Substitutions in a minibinder against a Luteibacter transglycosylase SLT domain-containing protein

The binder covers a largely hydrophobic surface of the Luteibacter transglycosylase SLT domain-containing protein, formed by a strand near the target's C-terminus and the neighbouring helices. All structures and outcomes here are model predictions, and experiments might show otherwise.

Target sequence: MLNAIVDYGFSLGVPEETIAIVAVTAYQESSFGDQLTNNSSSALGVFQFTIGTWEKYGHLNRENFADQLVVMYERIQYFRERYSIHLSEGKIAGTMTFPEYAYASHKQGPYDPRGIEGNAETQKALTGFRDKWIILSFHVE

Starting binder, 74 residues: MKEIPNPELVDDNKALLRKEDKSIVLDFSSDKKTARSANKPEVKASLVRIGEDTYLALVDDDELKGLFDEILGQ

A model of the two together, with the target as the first chain:
Amino acid sequence: MLNAIVDYGFSLGVPEETIAIVAVTAYQESSFGDQLTNNSSSALGVFQFTIGTWEKYGHLNRENFADQLVVMYERIQYFRERYSIHLSEGKIAGTMTFPEYAYASHKQGPYDPRGIEGNAETQKALTGFRDKWIILSFHVE
Amino acid sequence: MKEIPNPELVDDNKALLRKEDKSIVLDFSSDKKTARSANKPEVKASLVRIGEDTYLALVDDDELKGLFDEILGQ
Repeated sequence: MLNAIVDYGFSLGVPEETIAIVAVTAYQESSFGDQLTNNSSSALGVFQFTIGTWEKYGHLNRENFADQLVVMYERIQYFRERYSIHLSEGKIAGTMTFPEYAYASHKQGPYDPRGIEGNAETQKALTGFRDKWIILSFHVE
Repeated sequence: MKEIPNPELVDDNKALLRKEDKSIVLDFSSDKKTARSANKPEVKASLVRIGEDTYLALVDDDELKGLFDEILGQ
């Protein structure tokens, strides 16, 4: 599963940061598929997409990992465009990084950027996301 | 990207990340696409290469997470 996440990201030519966002989200949401269902909501799969979120992607199968992976990478691209706009308009804190914005938008939807700081559920989830965000930059060879 | 002290090669596929009295030993696959922590058999961290010089660490242990945080100085 993790190799598929990374390999697909490479095939898209996305930044390393995007690959990290998708991988850490899979870890945070489902432990890379160890928990695919949620008794408290319609959330399903590696990335825990709800039926409501999936309405835009009805041509794809929410139960299919490959389709979830396609949707997740597409949504990160959409969130990047939204992030630039919201940051320039002062709707989100200047200290909010794109990975934080992207994960927050995944959890609560992208439609209330001003409300991210005040959303206790999103903030708790962001704490877990930040805790899993461990990036090493060094040359081994 | 956060700067890390130069790793010390222990052998062909092992590197040492060190800061003061703390260290992490990394055991890389031959293609360098993956690595794991080798400090203790029971302590699990997996690394996956996400760029030319960049790895994502997937740490399933709070004690080892703390060690990464201390060594990285982040």

Residues are the binder's unless marked as the target's. Initially, binder strand 6 pairs with the target strand through backbone hydrogen bonds from Tyr55 to target Leu136 and from Ala57 to target Ile134. Each variant is made from, and compared with, the best design so far.

(1) M1Y+G51R is predicted to make the binder stick far less tightly, and no reliable complex emerges. The terminal Met1 has no steady contact beforehand, while Gly51, in strand 5, grazes target Phe10 and Glu16. Arginine may be too bulky there, but the two substitutions cannot be separated.

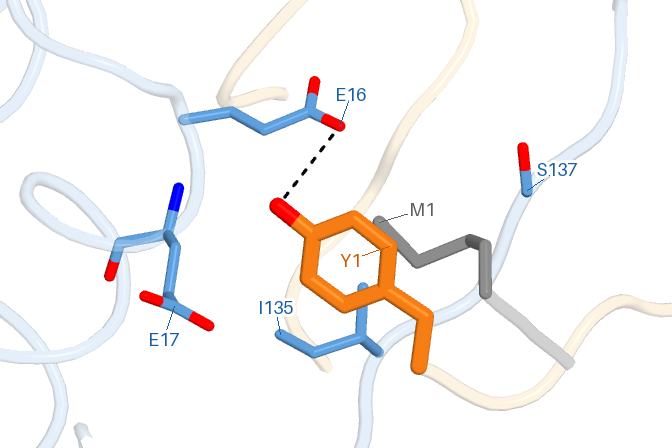
M1Y near target Glu16, Glu17, Ile135 and Ser137, with the old side chain gray, the new one orange and target residues blue. In every panel, a dashed line is a polar contact in that particular model; the text follows the consensus of the predictions, so the two can differ.

(2) Carrying M1Q, the binder is expected to attach about as firmly as before. Gln1 only brushes target Trp133, so this loose end appears to tolerate a polar side chain.

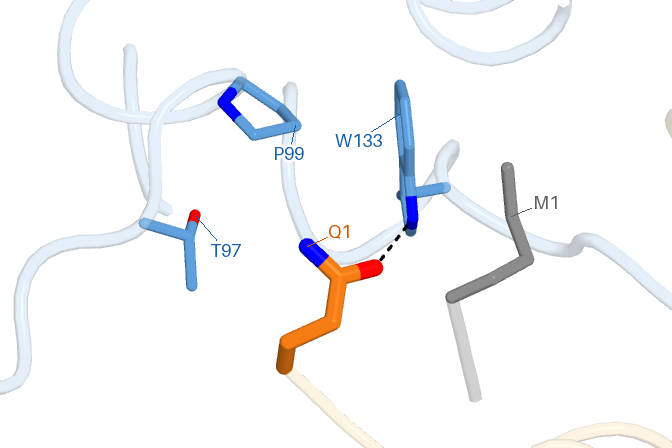
M1Q with target Thr97, Pro99 and Trp133, the old binder overlaid on the new pose.

(3) Relative to the best design so far, L9Y+T54V+Y55H is predicted to bind far worse, with no dependable placement. Leu9, in strand 1, has no steady contact to lose. Valine, however, cannot reproduce the Thr54 hydrogen bond to target Glu16, and histidine offers a smaller, more polar ring than the Tyr55 that lies against target Phe138. Either could contribute.

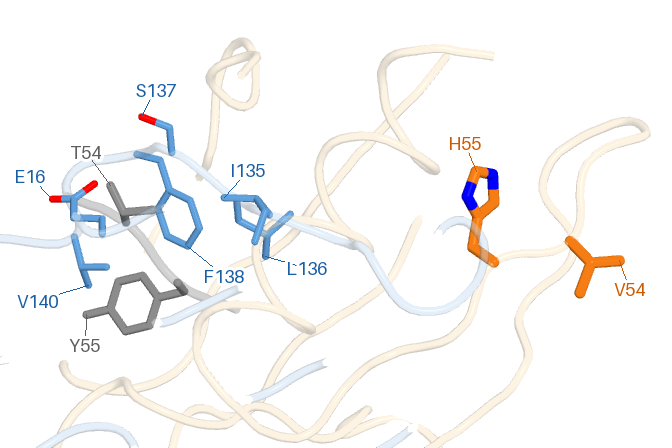
Y55H+T54V overlaid on the earlier pose, near target Glu16, Leu136 and Phe138.

(4) For V48I, the predicted effect on binding is roughly neutral. Isoleucine rests against target Leu2 and Val6 just as valine does, so this strand 5 site seems to accept an extra carbon without benefit.

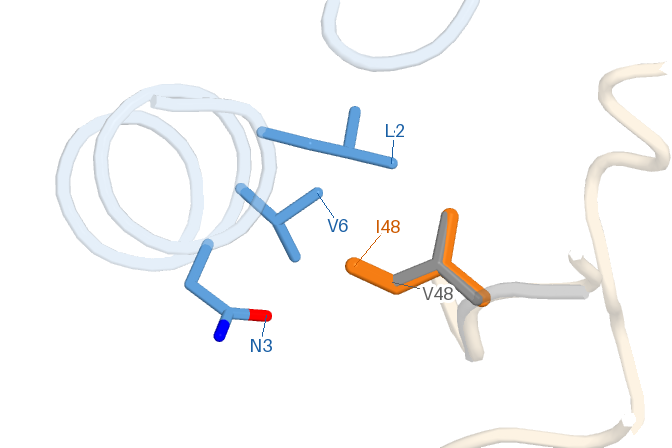
V48I with target Leu2, Asn3 and Val6.

(5) L9N leaves the predicted grip essentially unchanged. Neither side chain holds a steady target contact. Elsewhere, Thr54 gains packing against target Glu16, and Val59 loses its packing against target Ile134.

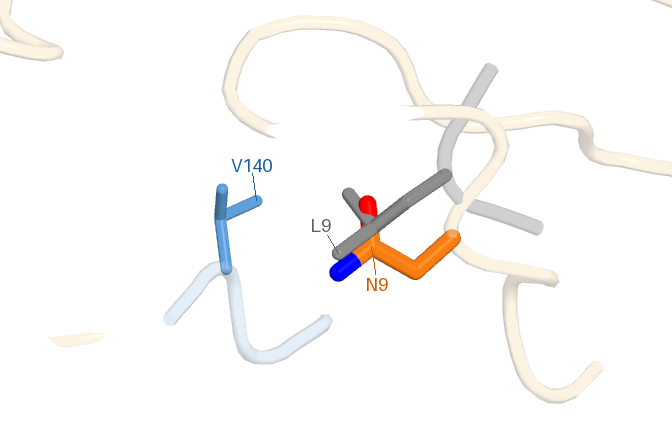
L9N near target Val140.

(6) With I50K+L56V+L58D, modelled attachment is much weaker, and the binder finds no convincing position. The original residues contact target Glu16 and Ile19 (Ile50), Val24 and Ile135 (Leu56), and Leu2 and Phe32 (Leu58). Adding charges and shortening a side chain plausibly spoils this mostly nonpolar patch, though each substitution's share is unknown.

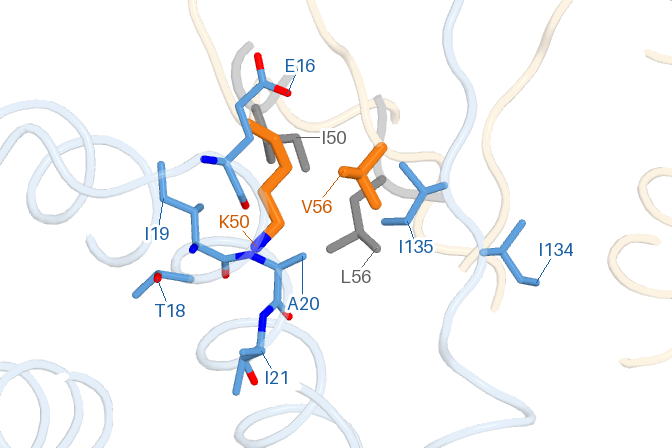
I50K+L56V overlaid on the earlier pose, near target Glu16, Ile19, Ala20 and Ile135.

(7) Against the best design so far, M1G+L56G is expected to bind far worse, and its placement is again unresolved. Glycine removes the Leu56 side chain from target Val24 and Ile135 and may loosen strand 6. Since position 1 tolerates glutamine, L56G is the likelier cause, although it is not tested alone.

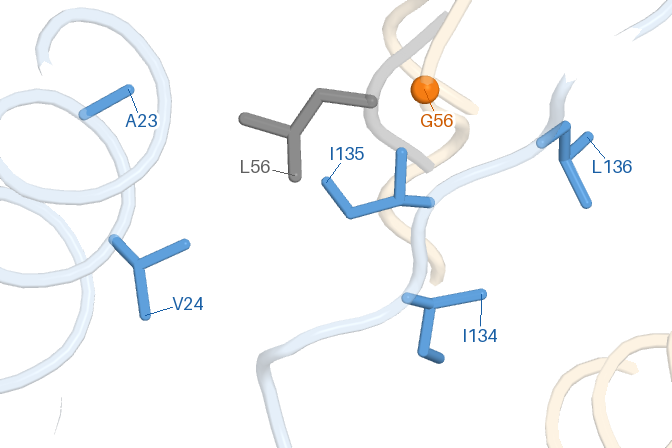
L56G overlaid on the earlier pose, near target Ala23, Val24 and Ile135.

(8) The computed binding outlook for K65R is about neutral. In helix 1, arginine still lies against target Asp131 but lacks the salt bridge that lysine makes, suggesting that this ion pair contributes little.

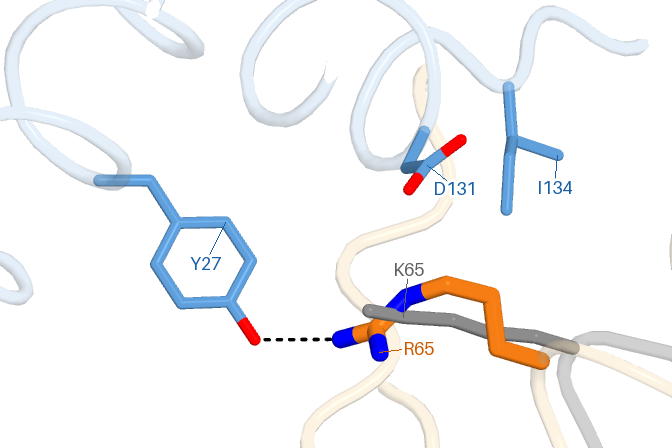
K65R with target Tyr27, Asp131 and Ile134.

(9) L9K is predicted to leave the binder sticking much as before. Like leucine and asparagine, lysine makes no steady target contact here, which may explain the tolerance.

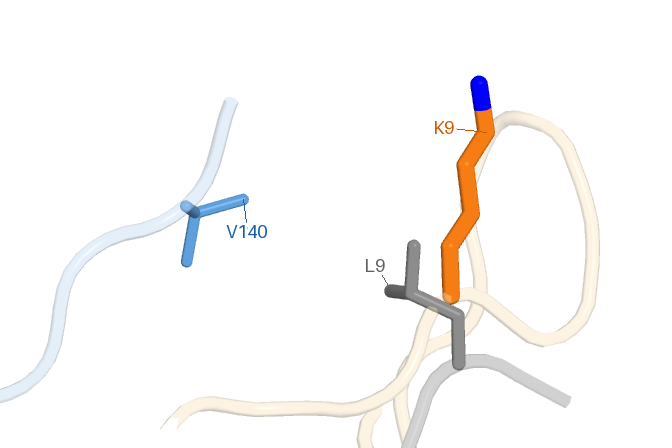
L9K near target Val140.

(10) Carrying K32D+L58K, the binder is modelled to attach with similar firmness. Loop position 32 loses a faint contact with target Val140. Lys58 keeps target Phe32 and exchanges target Leu2 for Tyr27, perhaps because its long aliphatic stem can stand in for leucine. Ile50 also gains packing against target Ala20 and Ile135. The starting design remains the reference.

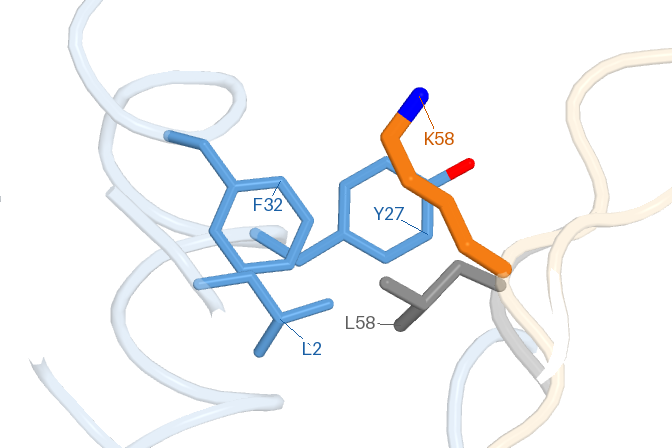
L58K with target Leu2, Tyr27 and Phe32.

(11) Compared with that design, K32P+Y55F+A57L is predicted to bind better, and it becomes the best design so far. Pro32 has no steady target contact, where lysine grazed target Val140. Phe55, lacking the tyrosine hydroxyl, adds packing against target Leu136 to that against Phe138, and the larger Leu57 stays on target Ile134. Both keep their backbone hydrogen bonds. The N-terminus also engages, with Met1 against target Glu100 and Arg130 and Lys2 backbone-bonded to target Trp133. Greater nonpolar coverage of the target strand may help, but no substitution can be credited alone.

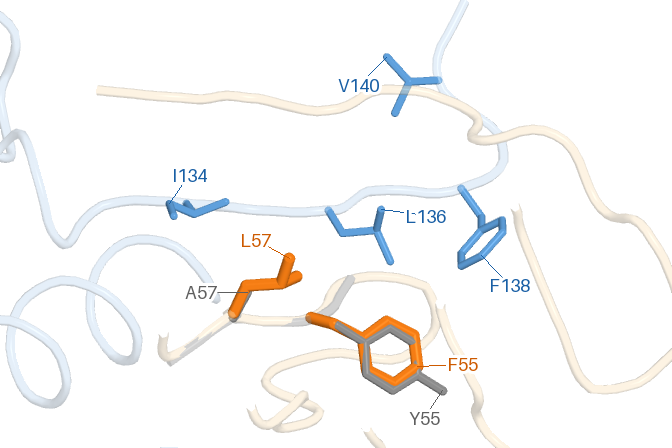
Y55F+A57L with target Ile134, Leu136, Phe138 and Val140.

(12) For T54K, the predicted effect is unfavorable. Lysine packs against target Glu16 and hydrogen-bonds to target Ser137, but the threonine hydrogen bond to Glu16 is lost, as is the Lys2 backbone bond to target Trp133. A short hydroxyl side chain seems to suit this site better than an opposing charge.

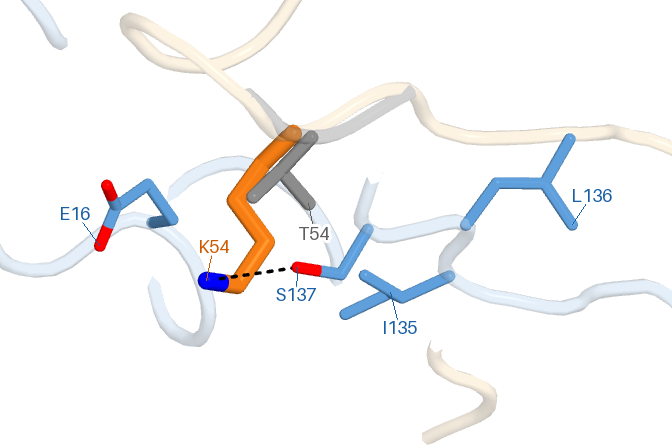
T54K with target Glu16, Ile135, Leu136 and Ser137.

(13) L47I makes the modelled binder stick far less tightly. Both isomers only skim target Leu136, so the local contacts do not explain the drop. Branching nearer the backbone might disturb packing around strand 5, and at a distance Met1 loses target Arg130 while Glu3 loses target Trp133 and Ile135.

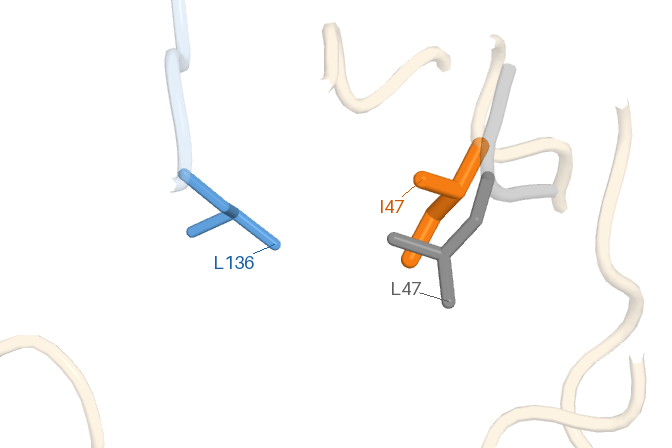
L47I with target Leu136.

(14) With K33P, the binder is expected to attach less firmly. Neither residue steadily touches the target, so the effect is presumably indirect. A second proline beside Pro32 may constrain the loop. Elsewhere, Asn6 loses its hydrogen bond to the backbone of target His139, and Pro7 leaves target Leu136.

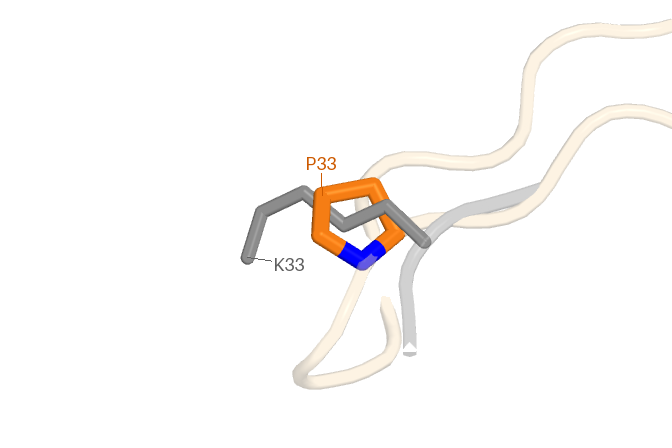
K33P, with no target residue close enough to be drawn.

(15) Relative to the best design so far, N6F is predicted to bind far worse. In the N-terminal loop, Asn6 forms a backbone hydrogen bond with target Ser137 and also bonds to the backbone of target His139 and Val140. Phenylalanine merely packs against target Ser137 and Phe138, and Lys2 loses its backbone bonds to target Trp133 and Ile135. The small polar side chain probably helps position this whole segment.

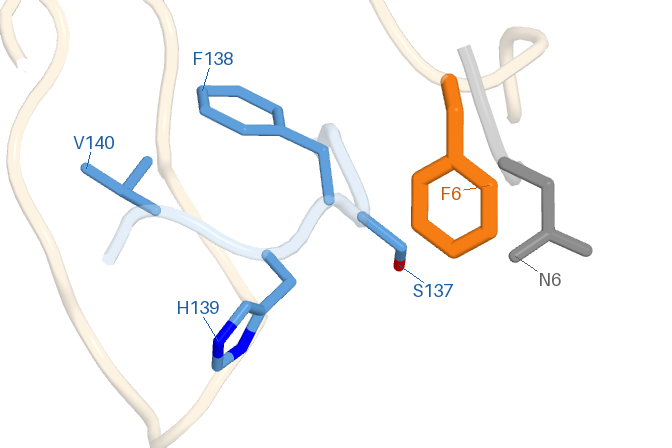
N6F with target Ser137, Phe138, His139 and Val140.

(16) The computed binding outlook for D60G+F68L is favorable, and the pair is carried forward. Gly60, in a loop, gives up the aspartate's hydrogen bond to target Tyr27 and retains only slight contact. In helix 1, Leu68 reaches target Ile134, whereas Phe68 has by this stage no steady contact. Added nonpolar packing or a more flexible loop could be responsible.

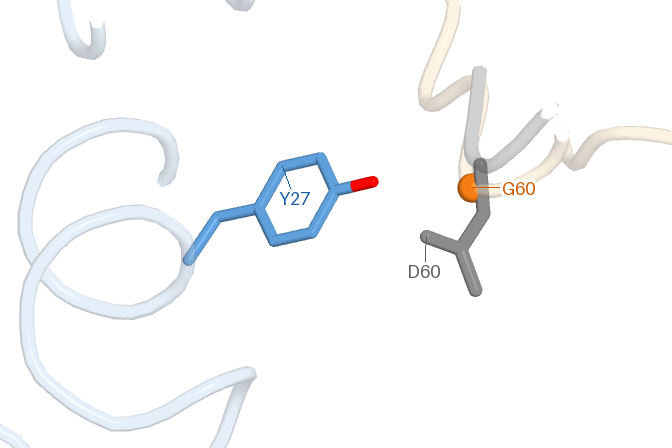
D60G with target Tyr27.

(17) R49K is predicted to leave binding about as tight as before and is not retained. Both basic side chains in strand 5 only graze target Val6 and Phe10, and lysine drops a faint contact with target Val140. Contacts gained by Glu3 and Lys65 bring no evident advantage.

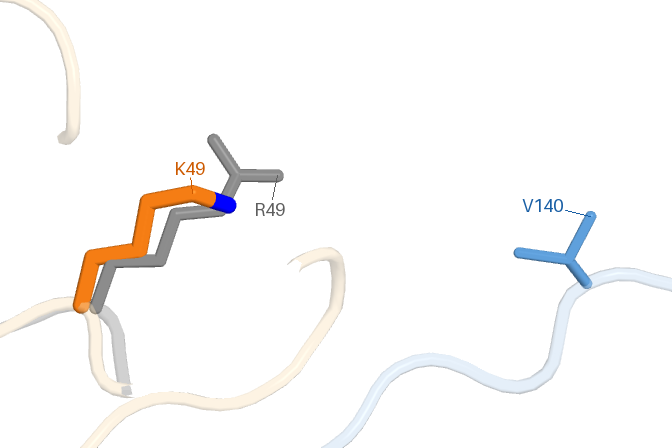
R49K near target Val140.

(18) Carrying L64F, the binder is expected to attach more firmly, making this the best design so far. Neither side chain has a steady target contact, so the interface offers no explanation. The larger ring might improve the packing of helix 1 within the binder.

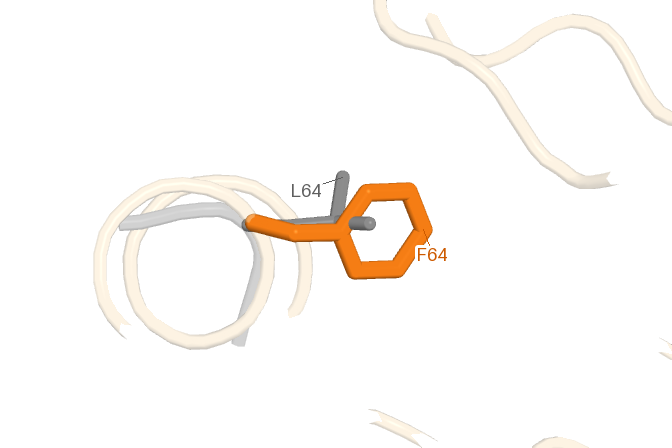
L64F, with no target residue near enough to be drawn.

(19) Against that design, L58M is predicted to bind far worse. Methionine keeps target Leu2 and Phe32 and also reaches target Ala23, Val24 and Tyr27. Meanwhile, Phe28 loses target Leu136 and Val140, and Arg49 loses a hydrogen bond to the backbone of target Val140. The binder may shift to accommodate methionine, but length alone is an unlikely cause, since lysine is tolerated alongside K32D in the starting background.

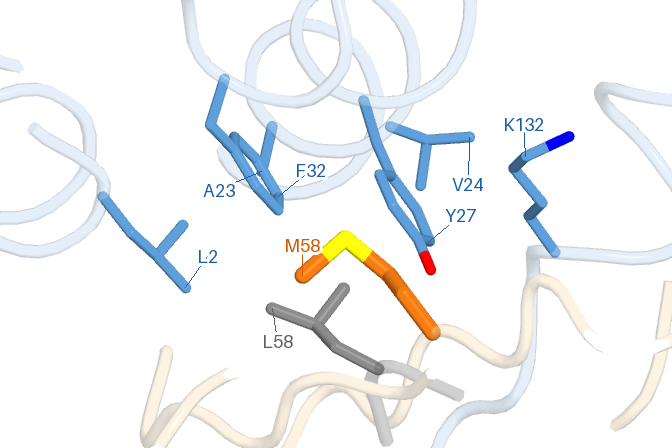
L58M with target Leu2, Ala23, Val24, Tyr27 and Phe32.

The best design overall is variant 18, carrying K32P+Y55F+A57L+D60G+L64F+F68L. It is predicted to bind far better than the starting design, and its interface is modelled with confidence.

Final binder: MKEIPNPELVDDNKALLRKEDKSIVLDFSSDPKTARSANKPEVKASLVRIGEDTFLLLVGDDEFKGLLDEILGQ

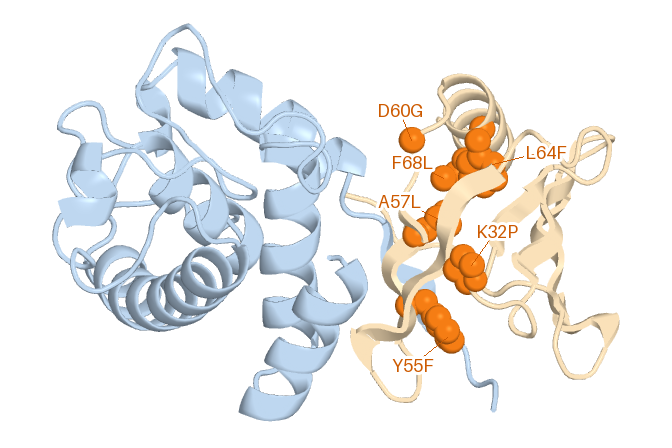
The whole final complex, with the target pale blue, the binder pale orange and side chains that differ from the start shown as orange spheres.

The predictions favor a binder that pairs backbone to backbone with target residues 133 to 138, through positions 2, 4, 53, 55 and 57. Nonpolar side chains cover this stretch: Ile4, Leu57 and Leu68 on target Ile134, and Pro7, Phe28 and Phe55 around target Leu136, Phe138 and Val140. The adjoining helical surface takes aliphatic residues at 48, 50, 56 and 58. The polar positions favor threonine at 54, facing target Glu16, and asparagine at 6, although Asn6 is not among the final model's main contacts. Away from the interface, phenylalanine is preferred at 64.

The predictions disfavor an aromatic ring at 6, proline at 33, isoleucine at 47, lysine at 54 and methionine at 58. On the weaker evidence of combined substitutions, they also argue against enlarging Gly51 or shrinking Leu56. Side chains that reach more of the target do not necessarily improve predicted binding, particularly when contacts along the target's C-terminal stretch are lost in exchange.